How does a nanobody grip a surface where greasy side chains sit among acidic ones and exposed strand backbone? This site, on an endonuclease/exonuclease/phosphatase domain-containing protein from Hibiscus trionum, offers all three, and any polar group that gets buried needs a partner to replace water. Every structure and every effect on binding described here is computed rather than measured.

Target: MNSLLICWNVRGLGKPEKVRAVTKVVKSKKAKMAFLQESKMSLFAPSLIKRLKGRLFSECVFSPSVGASGGLISLWDGNFFRVRSSMVTDRWIGLVGLFVSCSSECLLINLYAPNDLPSRKRVFEEISEFIV

Starting nanobody: QVQLVETGGGSVQAGDSLTLSCAASERTSIIYVMGWYRQVPGKEREPVAALFIPRGKTNYADSVEGRFTISRDNAKNTMYLRMSSLKPEDTAVYYCAALEQGPVGSVYEYWGQGTQVTVSS

Predicted structure:
């Protein structure tokens, strides 16, 4: 396996060519998970999500873009990673689950950290509290 | 299915305050975002405010930051949008929305019927 997880700040998914570029990269890398930041999706778009999933990903969690949050999309193959629980905020999506190939429970974070230090510190405190 | 019902719309003068309410028909622990959107005729629906559950983090569109407050009564399955310092530009149909995490990694989006807010100069 060459790439299991792709993290990508896409800076908008409004243009079809960007969506094609994202799907091309995840397919060529045979990704099992894709964490996308700055989606700019303020409304859920079933057809866009279906295209992003393609044949690679069975699962999706979505955080809408409102104000400075930018929006997040987490995609994964449920046969690779089985989620037990999730947390969705404006700046991060947490997935607690198991890799099917081993029984180790893991927390995976899709993060769009704020620029300013006080807000960044609050986000990391939120994540730390979720871990405990 | 969750049904959302907005109340509290109406006509007011510029500078006035108005509070919108959004009641959900059923209590559900799987709603992870609730929000307000608005639409002016001939334009696309735009986000106004969002509340992320269960932590309660809020986000606002730049045009309403500092004037509008989204909140939730956890016990009553009701979300609010307190709008202060209203401007004629805030005139729109306001929609309550919710996102539900569905089975098999699906996301369900629920919308209310909309409530008219009209702000006269």
């Amino acid at each position: 396996m060459n790439s299991l997880l792709i993290c990508w700040n896409v800076r908008g998914l409004g243009k079809p060519e960007k969506v094609r570029a994202v799907t091309k990269v995840v397919k060529s890398k045979k990704a099992k998970m894709a964490f996308l930041q700055e989606s700019k999706m303020s409304l859920f778009a079933p057809s866009l999500i279906k295209r992003l999933k393609g044949r690679l990903f069975s699962e999706c969690v979505f955080s809408p873009s409102v104000g400075a949050s930018g929006g997040l999309i987490s995609l994964w193959d449920g046969n690779f990673f089985r989620v037990r629980s999730s947390m969705v905020t404006d700046r991060w999506i947490g997935l607690v689950g198991l890799f099917v190939s081993c029984s180790s429970e893991c927390l995976l974070i899709n993060l769009y950290a704020p620029n300013d230090l006080p807000s960044r510190k609050r986000v990391f405190e939120e994540i730390s509290e979720f871990i405990v | 299915q969750v049904q959302l019902v907005e109340t509290g719309g109406g006509s007011v003068q510029a500078g006035d305050s108005l509070t919108l309410s959004c009641a959900a028909s059923e209590r559900t622990s799987i709603i992870y975002v609730m929000g307000w959107y608005r639409q002016v005729p001939g334009k696309e629906r735009e986000p106004v405010a969002a509340l992320f559950i269960p932590r309660g983090k809020t986000n606002y569109a730049d045009s309403v930051e500092g004037r509008f407050t989204i909140s939730r009564d956890n016990a009553k399955n009701t979300m609010y949008l307190r709008m202060s310092s209203l401007k004629p530009e805030d005139t729109a149909v306001y929609y309550c929305a919710a996102l539900e995490q569905g089975p098999v990694g699906s996301v369900y989006e629920y919308w209310g019927q909309g409530t008219q807010v009209t702000v006269s100069s």

Numbering is sequential along each chain, not an antibody scheme, and residues belong to the binder unless marked as the target's. At the start, Y32 of CDR1 hydrogen-bonds to the backbone of target F62, CDR2 covers target P64, V66 and M87 through D90, and CDR3 reaches target F44, E59 and C60.

Problem: What does P54Y+R55T do in CDR2?

Solution: It ranks higher and becomes the current lead. Tyrosine takes over proline's contact with target M87. Threonine gives up arginine's salt bridge to target E129 and rests against target T89 and E126. Neither substitution can be credited separately.

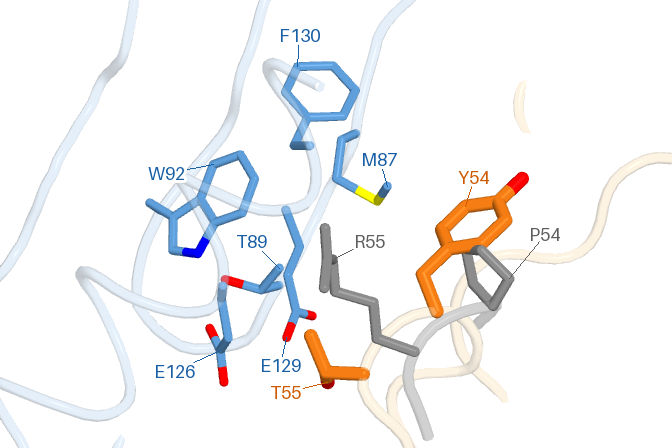
P54Y+R55T near target M87, T89, E126 and E129, with old side chains gray, new ones orange and target residues blue. Dashes in these pictures mark polar contacts in a single prediction; the text follows the consensus of the predictions, so the two can differ.

Problem: How does Y32T+F52P+G105S fare?

Solution: It falls far behind in the prediction, with no reliable placement on the target. In the current lead, Y32 bonds to target F62, G105 bonds to target C60, and F52 lies against target P64, T89 and D90. Removing both rings plausibly strips away too much support.

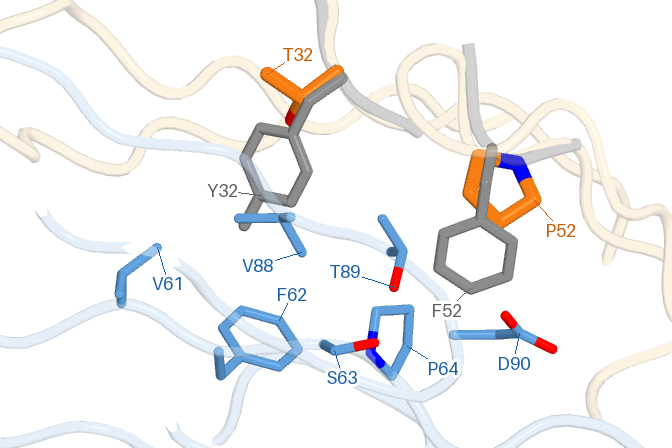
Y32T and F52P laid onto the earlier design's pose, near target F62, P64, T89 and D90.

Problem: What follows from V104R in CDR3?

Solution: It is predicted to be harmless, and is not kept. Valine only grazes target E59, and arginine, despite its opposite charge, forms no salt bridge with that acid.

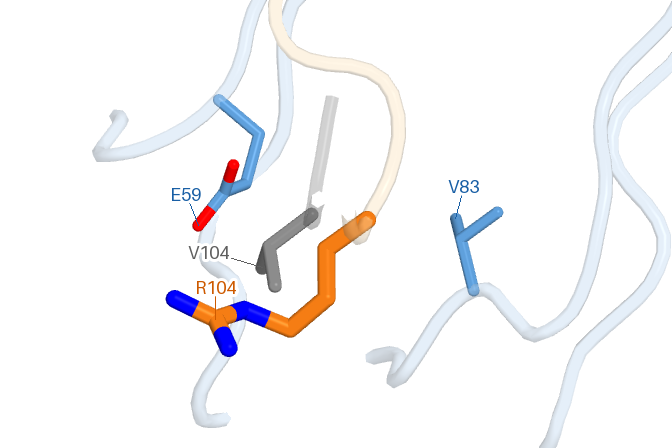
V104R beside target E59 and V83.

Problem: What happens when Y54G removes a ring?

Solution: The ranking holds level, and tyrosine stays. Contact with target M87 fades, while K57 settles against target D90 and G105 bonds to target E59. The ring seems dispensable here, perhaps because other contacts compensate.

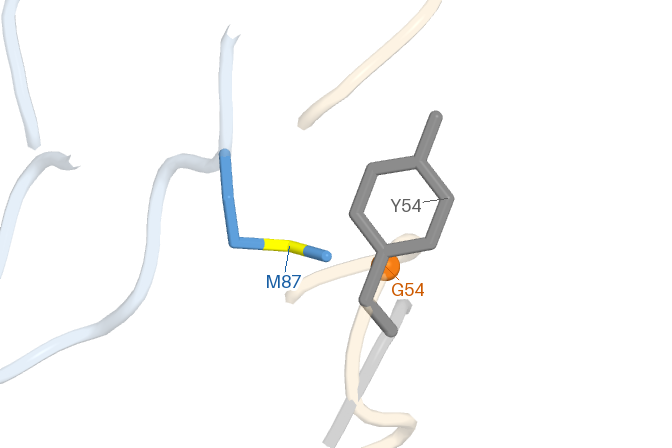
Y54G beside target M87.

Problem: Does the methyl group added by G105A matter?

Solution: The variant ties in silico and is set aside. Glycine's backbone bond to target C60 gives way to alanine's contact with target W76, apparently an even trade.

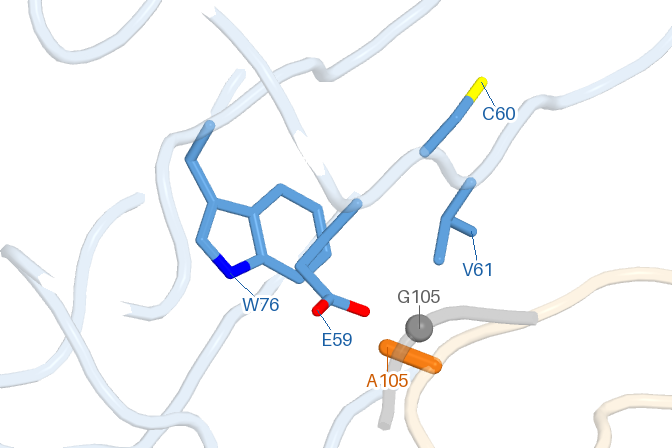
G105A near target E59, C60, V61 and W76.

Problem: Where does Y32F+T55G rank?

Solution: It ranks lower. Phenylalanine still touches target V88 but lacks the hydroxyl to bond with the backbone of target F62. Glycine abandons target T89 and E126, and the bond from G105 to target C60 also disappears. Any of these losses could contribute.

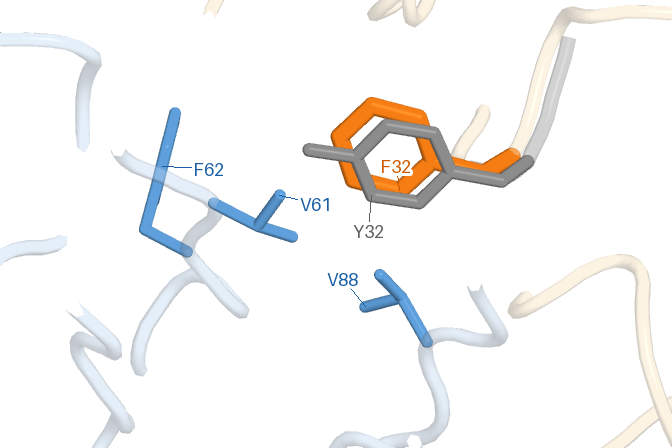
Y32F near target V61, F62 and V88.

Problem: What comes of exchanging side chains in F52H+L99Y?

Solution: The pair is predicted to be very harmful, and no dependable complex emerges. F52 and L99 both touch target P64 in the current lead, so more polar rings may suit that nonpolar patch poorly.

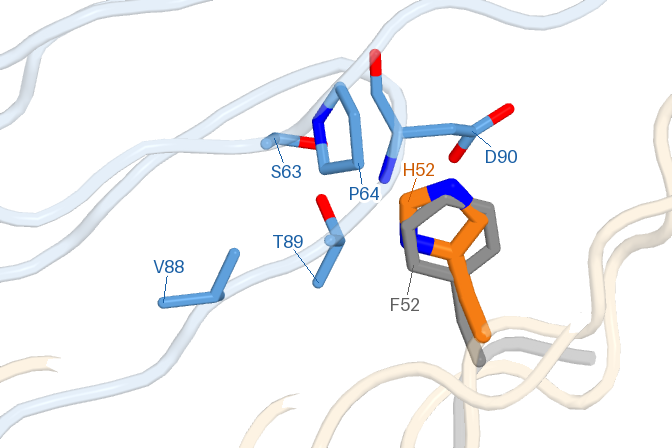
F52H near target P64, V88, T89 and D90.

Problem: And F52H+V104N?

Solution: It underperforms severely in silico. Histidine keeps target T89 and D90 but loses target P64, while asparagine, like valine, only skims the surface. Suspicion falls on position 52, since phenylalanine stacks well against proline, although F52H is never tested alone.

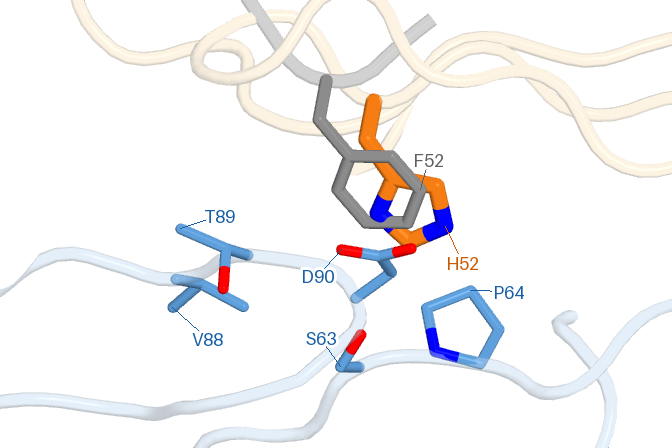
F52H with target S63, P64, T89 and D90.

Problem: How does A50V+G105S compare?

Solution: It comes out about level and is not retained. Valine meets target V66 as alanine does. Serine leans on target E59 in place of glycine's backbone bond to target C60, again suggesting that this bond is replaceable.

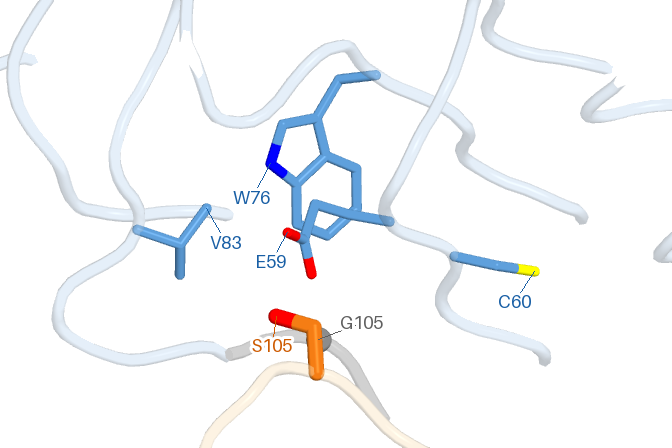
G105S near target E59, C60, W76 and V83.

Problem: What does V107S, a smaller and more polar residue, do in CDR3?

Solution: It comes out ahead in the prediction and becomes the current lead. Valine simply rests on target V61 and F62. Serine keeps those contacts, pairs backbone to backbone with target C60, and hydrogen-bonds to the backbone of target F62. Neighbouring S106 gains bonds to target E59 and C60 as G105 releases the latter. The small hydroxyl side chain probably lets the loop settle along the strand and satisfy its polar groups.

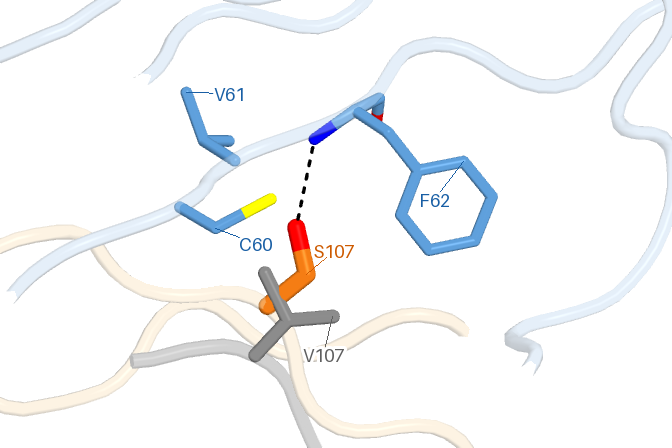
V107S beside target C60, V61 and F62.

Problem: What is the effect of L99F+V104S+E109D?

Solution: The trio outperforms the current lead in silico and replaces it. Phenylalanine covers target F62 and P64, as leucine does, but with a broader face. Serine turns valine's contact with target E59 into a hydrogen bond. The shorter aspartate stays against target F44 but loses glutamate's bond to its backbone. The individual contributions cannot be separated.

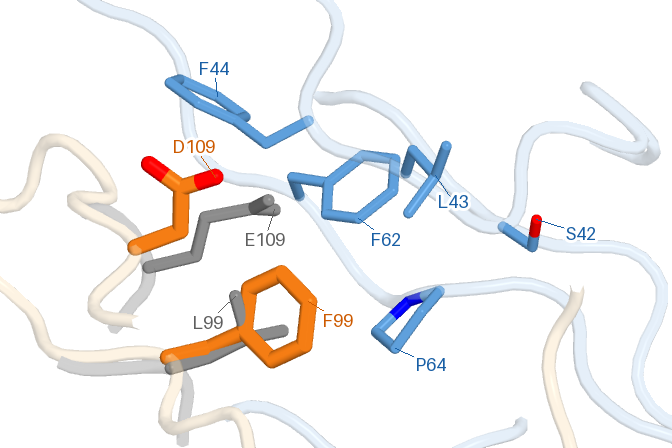
L99F and E109D near target F44, F62 and P64.

Problem: How does Y54T+G105S turn out?

Solution: It comes out behind in the prediction. Threonine still meets target M87, and serine touches target V83, which glycine only brushes. These contacts do not explain the decline.

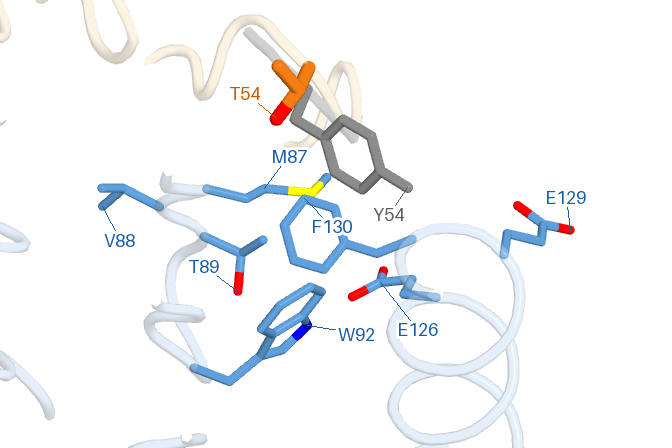
Y54T near target M87, W92 and F130.

Problem: What changes with S107L?

Solution: The variant ranks lower. Leucine lies against target F44, C60 and V61, but serine's bonds to the strand backbone vanish, along with those made by S104 and S106. Hydrophobic contact apparently cannot repay the loss of that network.

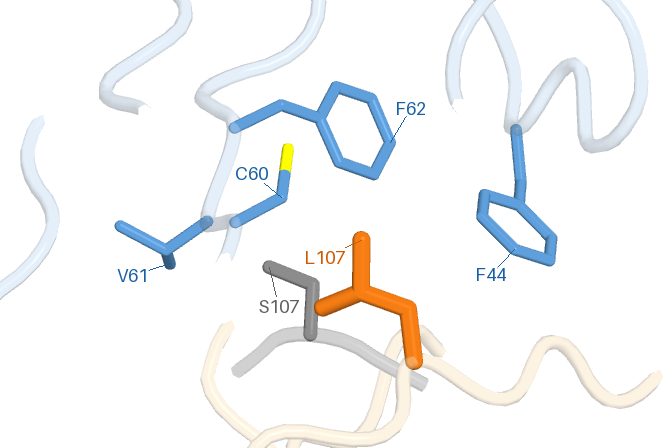
S107L among target F44, C60, V61 and F62.

Problem: Does replacing an acid with a ring, D109F, shift the ranking?

Solution: It makes little predicted difference, so aspartate remains. Whereas aspartate sits against target F44, the ring only grazes target F44 and F62. F99 picks up contact with target F44 as S107 loses it.

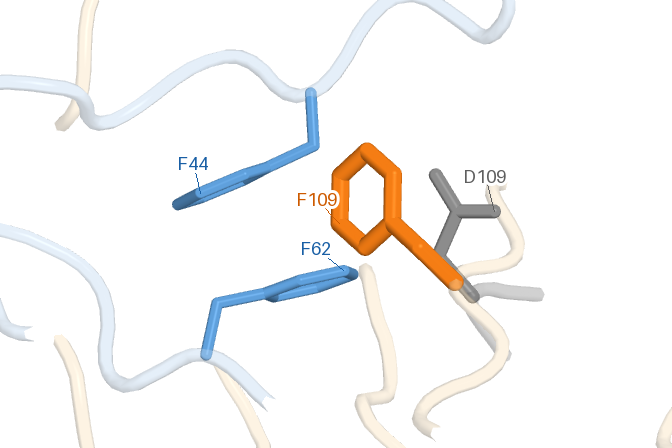
D109F beside target F44 and F62.

Problem: What about the much larger side chain of G105Y?

Solution: It is predicted to be harmless, but is not adopted. Where glycine makes only glancing contact, tyrosine spreads over target W76, V83, R84 and S85 and bonds to the backbone of target R84. Added contact need not bring a predicted gain.

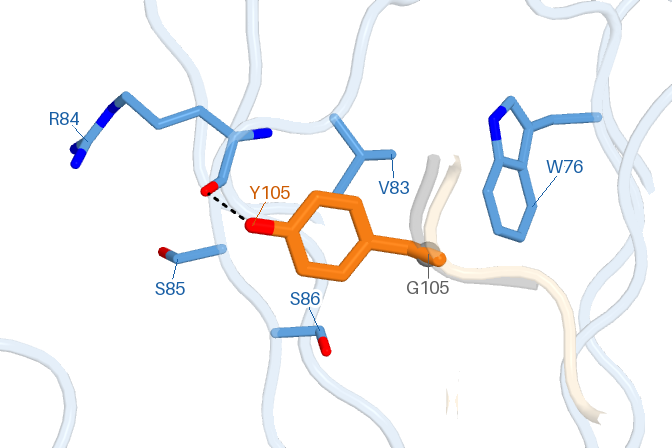
G105Y near target W76, V83, R84 and S85.

Problem: What results from Y32F+S106V?

Solution: The pair is predicted to be harmful. Position 32 loses its bond to the backbone of target F62, position 106 its bonds to target E59 and C60, and S104 also releases target E59. The missing hydroxyls are a likely cause, though neither is removed alone.

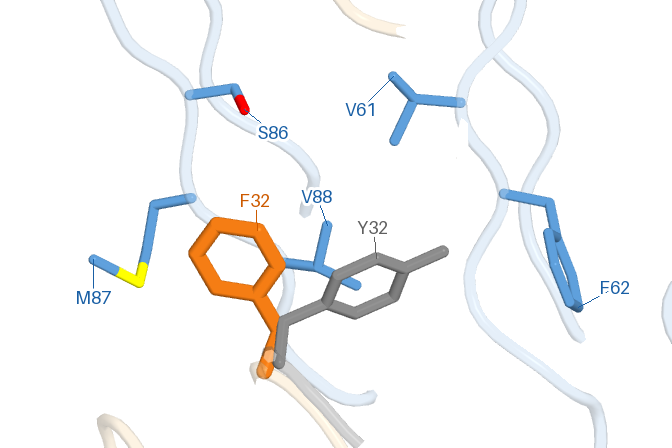
Y32F near target F62, S86 and V88.

Problem: How does the positive charge of S107K play out?

Solution: It underperforms in silico. Lysine finds no lasting partner, and the bonds from positions 104, 106 and 107 to the target strand disappear. As with leucine, a larger side chain seems to unseat its neighbours too.

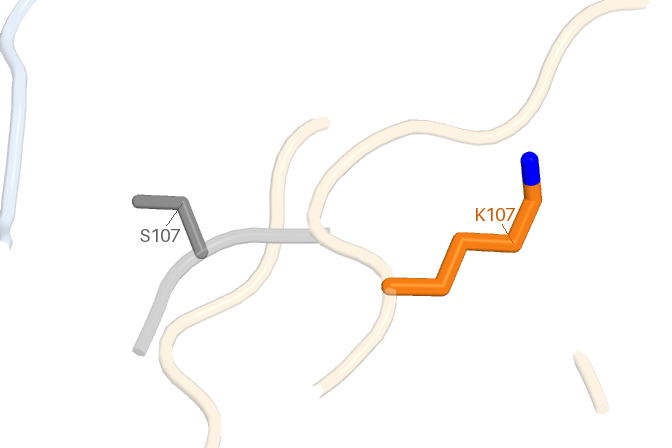
S107K with the old binder laid onto the new pose and no target residue close enough to draw.

The best design overall carries P54Y+R55T+L99F+V104S+V107S+E109D. It ranks far higher than the start, and its interface is modelled with confidence.

Final nanobody: QVQLVETGGGSVQAGDSLTLSCAASERTSIIYVMGWYRQVPGKEREPVAALFIYTGKTNYADSVEGRFTISRDNAKNTMYLRMSSLKPEDTAVYYCAAFEQGPSGSSYDYWGQGTQVTVSS

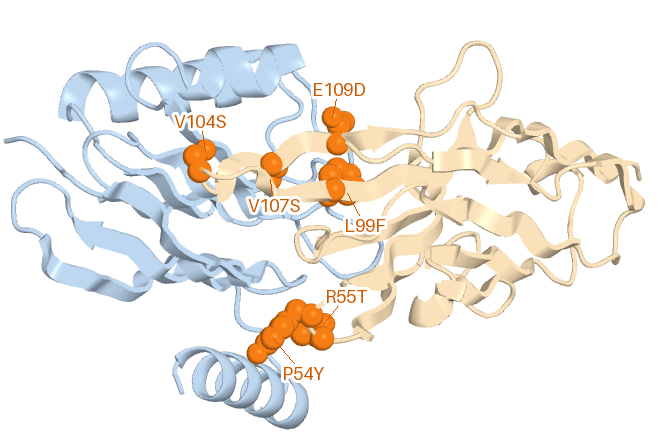
The final complex, with the target pale blue, the binder pale orange and side chains that differ from the start as orange spheres.

What, then, does this target want? The predictions favor small hydrogen-bonding residues along the target strand from E59 to F62. Serine at 107 is the clearest case, ranking above valine, leucine and lysine, with S104 and S106 extending its network. They also favor tyrosine at 32, whose hydroxyl reaches the same strand, and phenylalanine at 52 and 99 around target P64, although that evidence comes from combined substitutions.

Other contacts persist untested: Y37 and W111 against target L43, P47 against target V66, and K57 and N59 with target D90. Positions 54, 105 and 109 tolerate very different side chains in single substitutions, without gain. The predictions argue against bulk at 107 and, less directly, against histidine or proline at 52 and against removing the hydroxyls that meet the target's backbone.